Q: What surface of the target does the binder cover?

A: The target is an N-acetylmuramoyl-L-alanine amidase from Bacteroidota. The binder lays its sheet over a helix and runs its first strand along a target strand and the loop beyond. All structures and binding outcomes here come from computation rather than measurement.

Q: The target sequence is MSKKLTLLVIHCTDTPAGREIYKHDIEQWHIKERGWSKVGYSDLIHLNGAVTNLIPFNQDAVVDNWEISNGASGYNGIARHVCYAGGYQGKDTRTAAQKYALEIYVKYMLLRYPDIKVVGHNQISSKNCPSFNVPNWLRSIGVTSKNIK

The starting minibinder, our first working design, is DLTEDFADNPLVLDARLLLETPSPDGGVRERYVVELRDEPGRPFVVDIDRRRDSVTITAIDLETGKEITKTYPRDAVARAVKPLIADYADEQL

Co-folded model of the target and the binder:
């Protein structure tokens, strides 16, 4: 069975500006410290804009049920999570390279999944993550209301 | 990694590998961001889907969604770069 990917959630690591974050840091926090069976982000955007894949993806199938942050369930298997390194204490620490990479990432996803909704973690939880206003940012890069919550 | 193959093309201003994603079924997909010298500030994506026996390479205009897609035997993907860039630059999408 395959289900459409219908939600893209933007996260940050809640770490200081200029501090690089690696896959092993995410594994330490999510698996070792929190006891999760796998990490909670699908892709990680580094300070220089390079993206590290954390969870495999075949584009034509249901993403694993990655509603794992804060007890949310991905029973529909419908969400993917992109995270940038930064965002400490509600500050938008995105580098120019991270902003560029995230824009391309989002626009690619919109073409592949025309009905996808793009949200910040702070739109579906009480957290400040990803430490910027996602709907306003999406409008600033030309995303229309069809894909904005 | 085809970053230098794209970047060495005389029509290309800049190219970088943005993301490499393994598939659960064993394939690998690479996403390059490419910018043409004649269209600075308008990057496009080259999506490379590597399968066991074949490679599908797709140039995608992020603003219009227009695509050019070609499929080659797995060992021929480097040869695909030049004709794909030429076709995309001609705007035959």
């Amino acid at each position: 069975m395959s289900k459409k990917l219908t939600l893209l959630v933007i996260h940050c690591t809640d770490t200081p500006a200029g501090r690089e974050i690696y896959k092993h840091d995410i594994e330490q926090w999510h698996i070792k410290e929190r006891g999760w069976s796998k990490v909670g982000y699908s892709d990680l955007i580094h300070l220089n804009g390079a993206v590290t894949n954390l969870i495999p993806f075949n584009q034509d199938a249901v993403v694993d049920n990655w509603e794992i942050s804060n007890g949310a369930s991905g029973y529909n298997g419908i969400a993917r999570h992109v995270c940038y390194a930064g965002g400490y204490q509600g500050k938008d620490t995105r580098t120019a390279a991270q902003k560029y990479a995230l824009e391309i990432y989002v626009k690619y996803m919109l073409l592949r999944y025309p009905d996808i909704k793009v949200v910040g973690h702070n739109q579906i939880s009480s957290k400040n993550c990803p430490s910027f206003n996602v709907p306003n940012w999406l409008r600033s890069i030309g995303v229309t209301s069809k894909n904005i919550k | 990694d085809l970053t230098e193959d794209f970047a060495d093309n005389p029509l290309v201003l800049d190219a970088r590998l943005l993301l490499e994603t393994p598939s659960p079924d064993g394939g690998v997909r690479e996403r390059y961001v490419v910018e043409l010298r004649d269209e600075p500030g308008r990057p496009f994506v080259v999506d490379i889907d590597r399968r066991r026996d074949s490679v599908t390479i797709t140039a995608i205009d992020l603003e219009t969604g227009k695509e050019i897609t070609k499929t080659y035997p797995r060992d021929a993907v480097a040869r695909a770069v030049k004709p794909l860039i030429a076709d995309y630059a001609d705007e035959q999408l």

Step 1 changes binder threonine 21 to glutamate, proline 43 to glutamate and valine 45 to leucine. Thr21 touches target Asn53 and Phe57, Pro43 target Tyr100, and Val45 target Tyr108. True or false: predicted binding weakens.

A: True, sharply. Leu45 adds target Ile104 and Glu43 keeps Tyr100, but Glu21 loses Phe57. A charged side chain may suit that aromatic neighbor poorly.

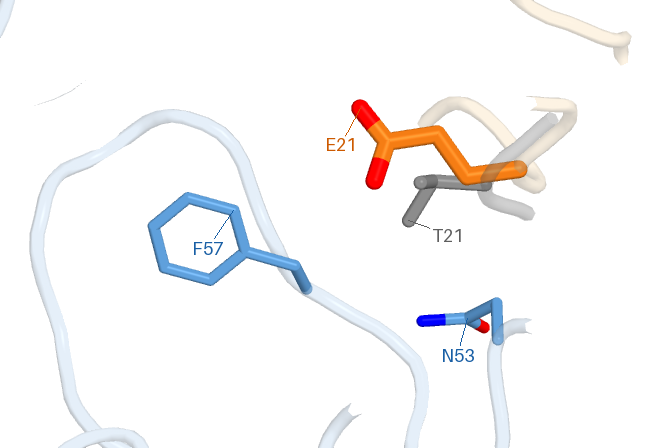
Threonine 21 to glutamate near target Asn53 and Phe57, with the old side chain gray, the new orange and target residues blue. Here and below, any dashes link polar atoms that lie close in one sampled model; only those that persist from model to model count as bonds in the text.

Q: Step 2 changes arginine 29 to valine and isoleucine 60 to threonine, residues resting on target Gln59 and Tyr108 respectively. Help, hindrance or neither?

A: A predicted hindrance. Both lose those partners, and Thr60 only grazes target Leu111. The shorter side chains probably lack the reach.

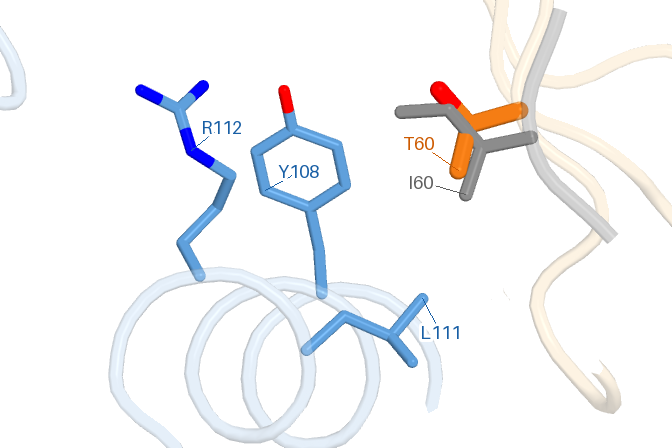
Isoleucine 60 to threonine, with target Tyr108, Leu111 and Arg112.

Q: Step 3 changes arginine 29 to asparagine and aspartate 47 to glutamine. Arg29 touches target Gln59; Asp47 hydrogen-bonds to target Tyr108 and forms a salt bridge with Arg112. Could this boost binding?

A: Yes, the prediction improves, and this becomes the working design. Asn29 keeps Gln59, while Gln47 keeps Tyr108 but gives up the salt bridge. Neutral amides may fit these polar partners better, though the contacts don't explain the gain.

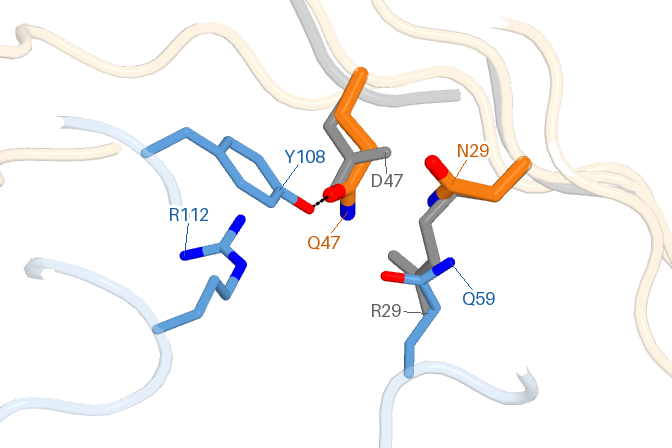
Aspartate 47 to glutamine and arginine 29 to asparagine, with target Gln59, Tyr108 and Arg112.

Q: Step 4 changes arginine 16 to alanine, leucine 19 to proline and glutamate 20 to leucine. Arg16 touches target Tyr100, Leu19 nestles among target Asp43, Val51, Asn53 and Tyr105, and Glu20 brushes target Asn53. Which way does predicted binding move?

A: Steeply downward, with no reliable placement for the binder. Proline lacks a backbone NH and may distort the strand that pairs with the target.

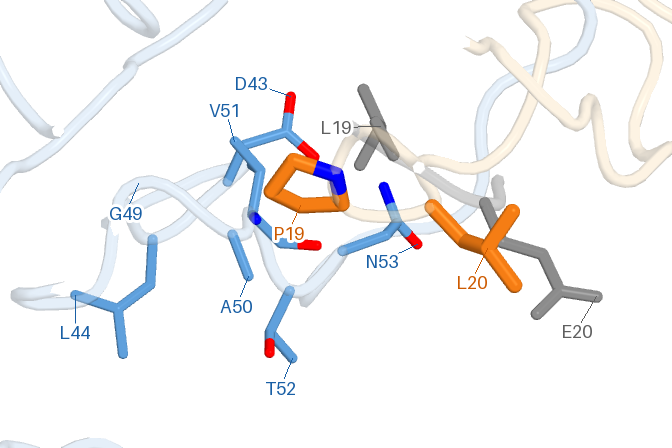
Leucine 19 to proline and glutamate 20 to leucine, overlaid on the earlier pose near target Asp43, Val51 and Asn53.

Q: Step 5 changes threonine 21 to phenylalanine, proline 24 to arginine and aspartate 61 to methionine. Thr21 touches target Asn53 and Phe57, Pro24 target Pro56 and Trp66, and Asp61 skims target Leu111. Would this improve on the working design?

A: No, a large predicted setback. Phe21 adds target Gln59, but Arg24 loses Pro56 and binder Asn29 loses Gln59. The bulky ring may crowd its neighbors.

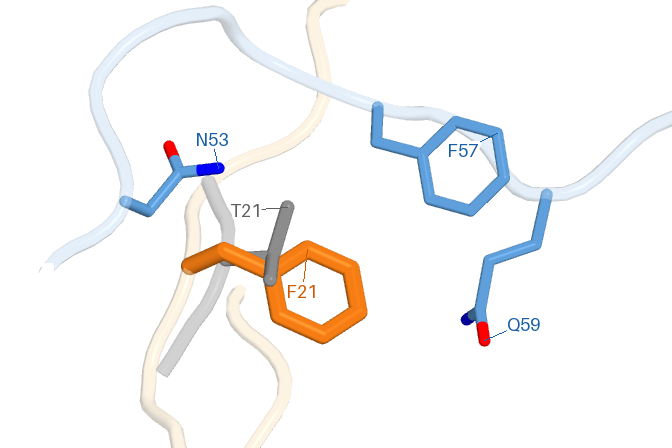
Threonine 21 to phenylalanine, with target Asn53, Phe57 and Gln59.

Q: Step 6 changes leucine 18 to isoleucine, glutamate 20 to leucine and proline 24 to phenylalanine. Leu18 pairs backbones with target Val51 and contacts Ala101 and Ile104; Glu20 brushes target Asn53; Pro24 touches target Pro56 and Trp66. True or false: the model expects weaker binding.

A: True, much weaker. Ile18 loses the backbone bond and most of its packing, Phe24 keeps only Trp66, and binder Pro22 loses its backbone bond to target Phe57. Isoleucine branches closer to the backbone, so shape may matter as much as hydrophobicity.

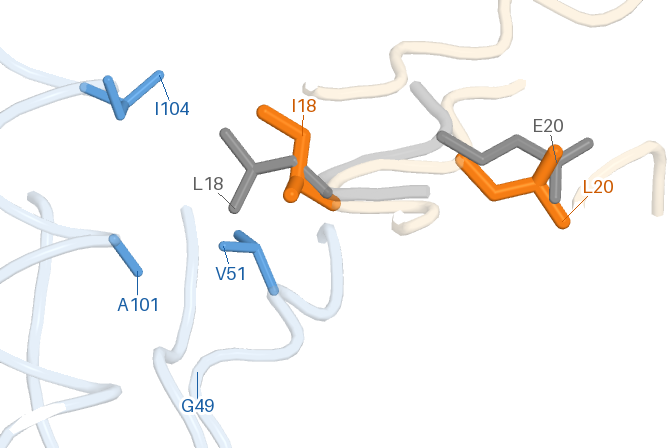
Leucine 18 to isoleucine and glutamate 20 to leucine, with target Val51, Ala101 and Ile104.

Q: Step 7 changes valine 33 to proline, leucine 62 to phenylalanine and glutamate 67 to aspartate. Val33 touches target Tyr100, Leu62 target Ile104 and Lys107, and binder Glu67 has no stable partner at present. Your verdict?

A: A major predicted hindrance, although Pro33 adds target Ile104 and Phe62 adds Tyr108 and Leu111. Binder Pro24 and Asn29 lose contacts, perhaps because proline within a strand disturbs the sheet.

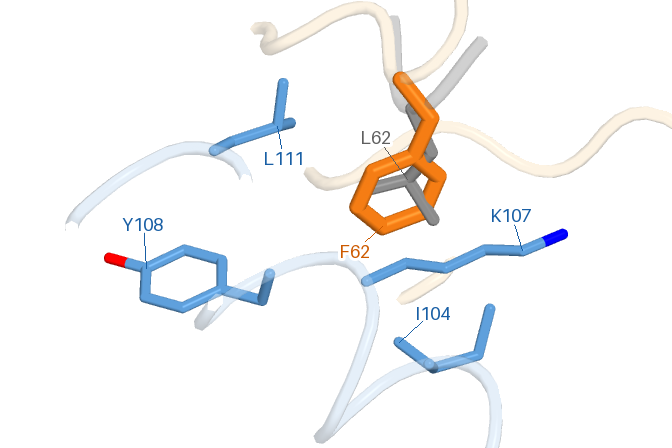
Leucine 62 to phenylalanine, with target Ile104, Lys107, Tyr108 and Leu111.

Q: Step 8 changes glutamate 20 to glycine, isoleucine 60 to valine and glutamate 67 to aspartate. Only Ile60 makes firm contact, with target Tyr108. Could this strengthen binding?

A: No, predicted binding falls far. Val60 keeps Tyr108, but binder residues 22 to 24 lose contacts with the target loop. Flexible glycine may loosen the strand leading there.

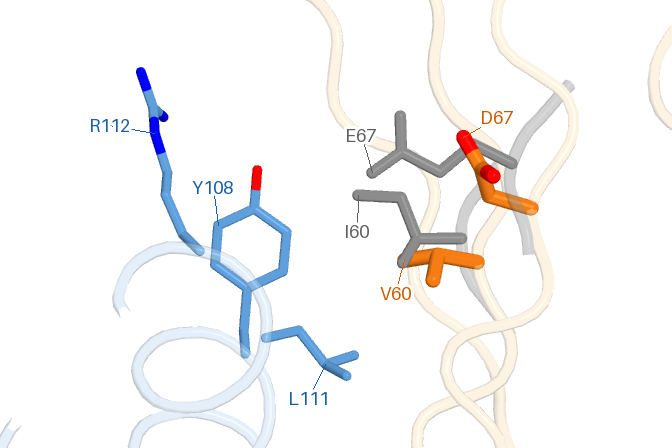
Isoleucine 60 to valine and glutamate 67 to aspartate, with target Tyr108, Leu111 and Arg112.

Q: Step 9 changes threonine 21 to glutamate, proline 43 to arginine and glutamine 47 to aspartate. Thr21 touches target Asn53 and Phe57, Pro43 target Tyr100, and Gln47 packs against and hydrogen-bonds to target Tyr108. Where does the prediction go?

A: Far down. Glu21 again loses Phe57, and Asp47 keeps only the hydrogen bond. Arg43 pairs with target Glu103 but sits near the like-charged Lys107, which may offset that gain.

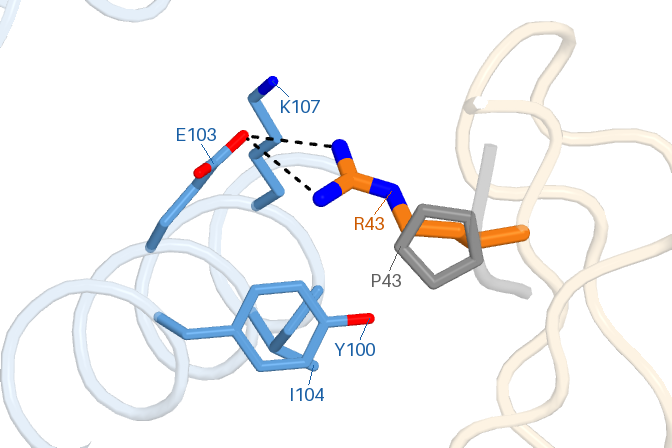
Proline 43 to arginine, with target Tyr100, Glu103, Ile104 and Lys107.

Q: Step 10 changes proline 24 to tyrosine, glutamine 47 to glutamate and threonine 58 to serine. Pro24 touches target Pro56 and Trp66, Gln47 holds target Tyr108, and Thr58 has no regular partner. Is this worth swapping in?

A: Yes, a predicted improvement, and all three edits enter the working design. Tyr24 keeps both contacts and adds target Glu67; its hydroxyl bonds to the backbone of Trp66, and its own backbone to target Asn58. Glu47 keeps Tyr108 and restores the salt bridge to target Arg112, which Ser58 grazes. The new polar links plausibly share the credit.

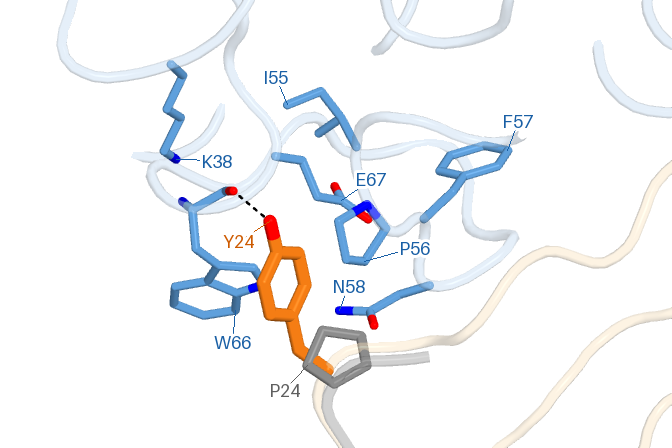
Proline 24 to tyrosine, with target Pro56, Asn58, Trp66 and Glu67.

Q: Step 11 changes threonine 21 to tyrosine, tyrosine 24 to tryptophan and glycine 65 to leucine. Thr21 touches target Asn53 and Phe57, Tyr24 has the contacts just described, and Gly65 skims target Leu111. True or false: predicted binding drops.

A: True, heavily. Tyr21 bonds to target Gln59 and Leu65 reaches target Lys107, but Phe57 is lost at position 21 and Trp24 holds nothing steadily. Tryptophan is larger and lacks the hydroxyl, which may explain its poor fit.

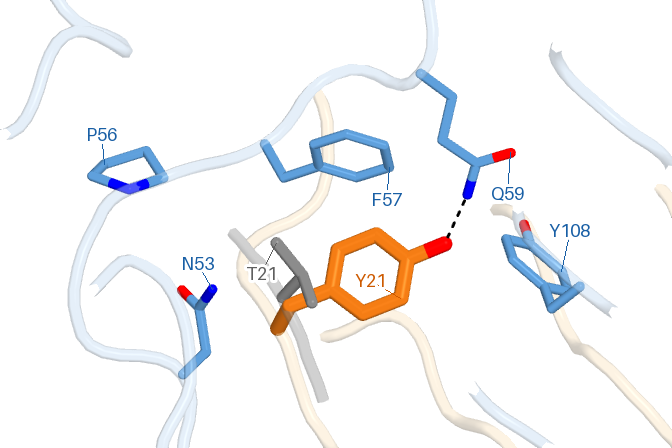
Threonine 21 to tyrosine, with target Asn53, Phe57 and Gln59.

Q: Step 12 changes glutamate 20 to arginine, asparagine 29 to arginine and serine 58 to threonine. Glu20 and Ser58 lightly touch target Asn53 and Arg112, and Asn29 rests on target Gln59. Help, hindrance or neither?

A: A large predicted hindrance. Arg29 and Thr58 lose their partners, and binder Leu19 loses target Asp43 and Tyr105. Those shifts leave the size of the drop largely unexplained.

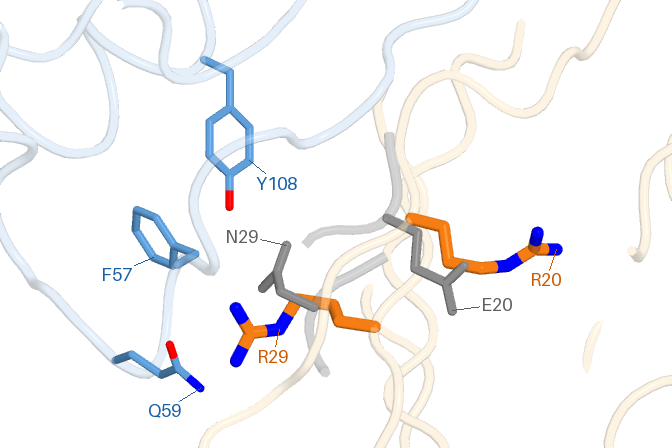
Asparagine 29 to arginine and glutamate 20 to arginine, with target Phe57, Gln59 and Tyr108.

Q: Step 13 changes leucine 18 to arginine and valine 33 to isoleucine. Leu18 sits against target Val51, Ala101 and Ile104, and Val33 against target Tyr100. Could binding benefit?

A: No, it is predicted to weaken. Arg18 keeps the backbone bond to Val51 but none of the packing, and Ile33 only brushes Tyr100 and Ile104. This nonpolar patch probably disfavors charge.

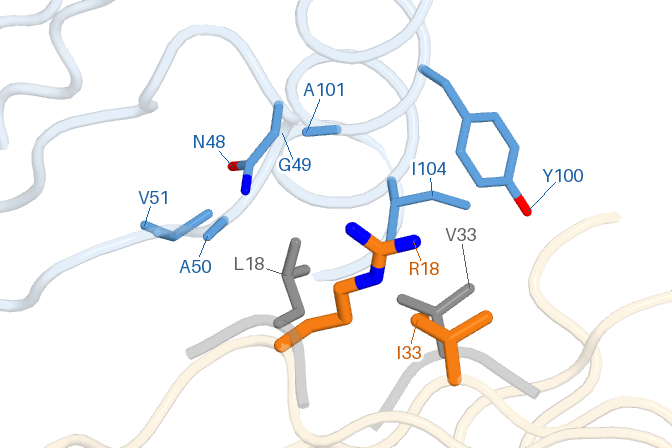
Leucine 18 to arginine and valine 33 to isoleucine, with target Val51, Tyr100, Ala101 and Ile104.

Q: Step 14 changes isoleucine 60 to leucine and glutamate 63 to lysine. Ile60 touches target Tyr108; Glu63 pairs with target Lys107 but lies near Glu103. Which way does predicted binding move?

A: It stays about level, so the working design stands. Leu60 keeps Tyr108 and adds target Arg112, while Lys63 makes no lasting contact. Losing an attraction and a repulsion together may roughly cancel.

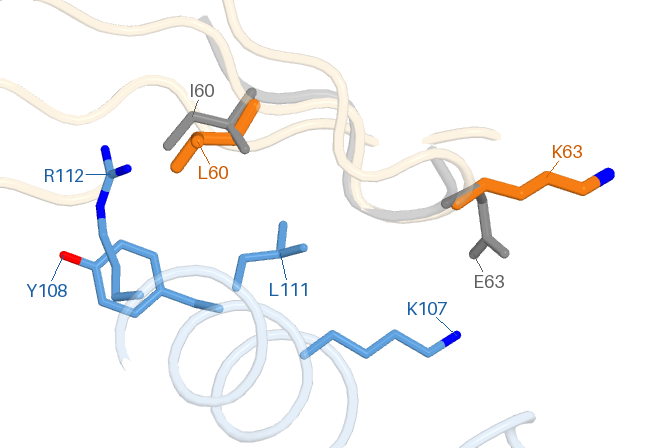
Isoleucine 60 to leucine and glutamate 63 to lysine, with target Lys107, Tyr108 and Arg112.

Q: Step 15 changes proline 22 to valine, asparagine 29 to arginine and leucine 62 to aspartate. Pro22 touches target Asn53 and Pro56 and pairs backbones with Phe57; Asn29 touches target Gln59; Leu62 covers target Ile104 and Lys107. Would this be an upgrade?

A: No, a severe predicted setback, with no trustworthy binding pose. Putting a charge against Ile104 and removing proline's rigidity are both plausible causes.

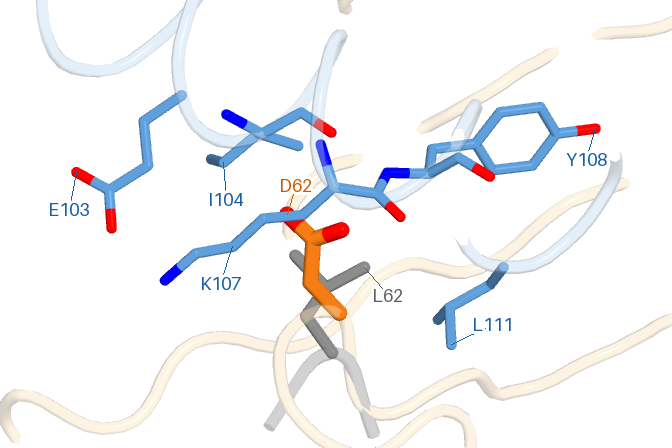
Leucine 62 to aspartate, overlaid on the earlier pose near target Ile104, Lys107 and Tyr108.

Q: Step 16 changes leucine 18 to glutamate, proline 43 to arginine and isoleucine 60 to threonine. Leu18 touches target Val51, Ala101 and Ile104, Pro43 target Tyr100 and Ile104, and Ile60 target Tyr108. True or false: modelled binding suffers.

A: True, greatly. Glu18, like arginine there, keeps only the backbone bond. Arg43 loses Ile104 and again meets target Glu103 and Lys107, while Thr60 keeps Tyr108. Losing nonpolar cover on Ile104 is a likely contributor.

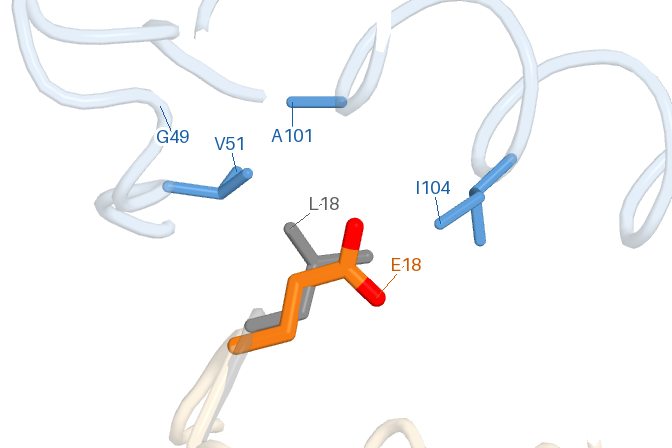
Leucine 18 to glutamate, with target Val51, Ala101 and Ile104.

Q: Step 17 changes arginine 31 to isoleucine and glutamate 67 to aspartate. Arg31 lies on target Tyr108, and binder Glu67 now forms a salt bridge with target Arg112. Your verdict?

A: A large predicted hindrance. Ile31 keeps Tyr108, but binder Ile60 loses it, and Asp67 seems too short for the bridge. That cannot be the whole story, since the earlier Asp67 variants also fared badly with no steady bridge to lose.

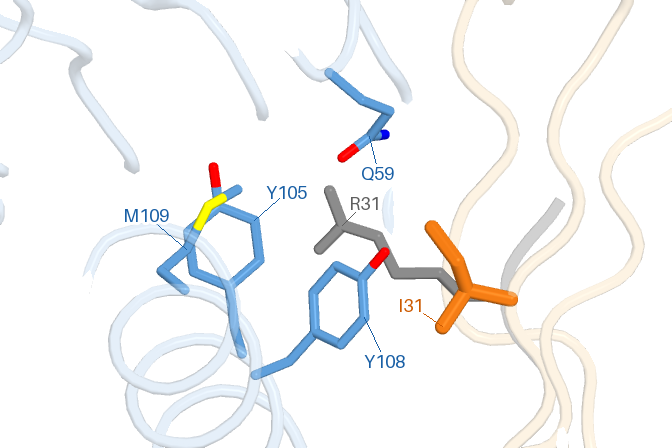
Arginine 31 to isoleucine, with target Gln59, Tyr105, Tyr108 and Met109.

Q: Which design comes out best?

A: The one from step 10, with binder Tyr24, Asn29, Glu47 and Ser58. Its interface is modelled confidently, and it is predicted to bind better than the start. Its sequence is DLTEDFADNPLVLDARLLLETPSYDGGVNERYVVELRDEPGRPFVVEIDRRRDSVTISAIDLETGKEITKTYPRDAVARAVKPLIADYADEQL

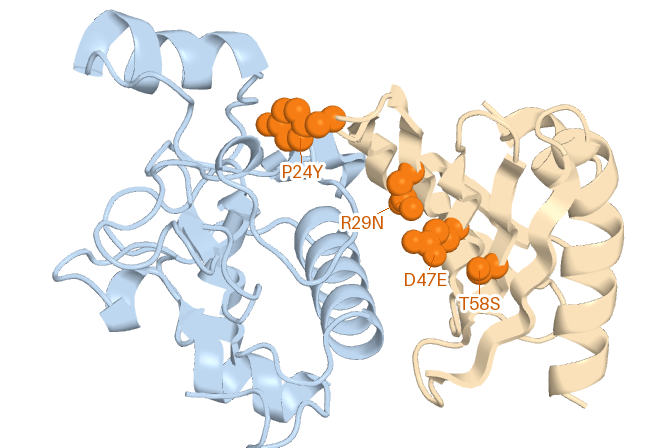
The final complex, with the target pale blue, the binder pale orange and side chains that differ from the start as orange spheres.

Q: What does this target want from a binder?

A: The predictions favor a first strand anchored by backbone bonds from binder Leu18 and Pro22 to target Val51 and Phe57. They favor leucines at 18 and 19 for packing, a compact threonine at 21, tyrosine at 24 for its ring and hydroxyl, and a small amide at 29 beside target Gln59.

Over the target helix, they favor nonpolar side chains at binder 33, 43, 60 and 62, covering Tyr100, Ile104 and Tyr108. Binder Arg31 also lies on Tyr108, and glutamates at 47 and 67 reach target Arg112.

They disfavor charge at 18, 21, 43 or 62, large rings at 21, aspartate at 67, and new proline or glycine in the first two strands. Since every edit comes with others, these remain inferences, strongest where a pattern repeats.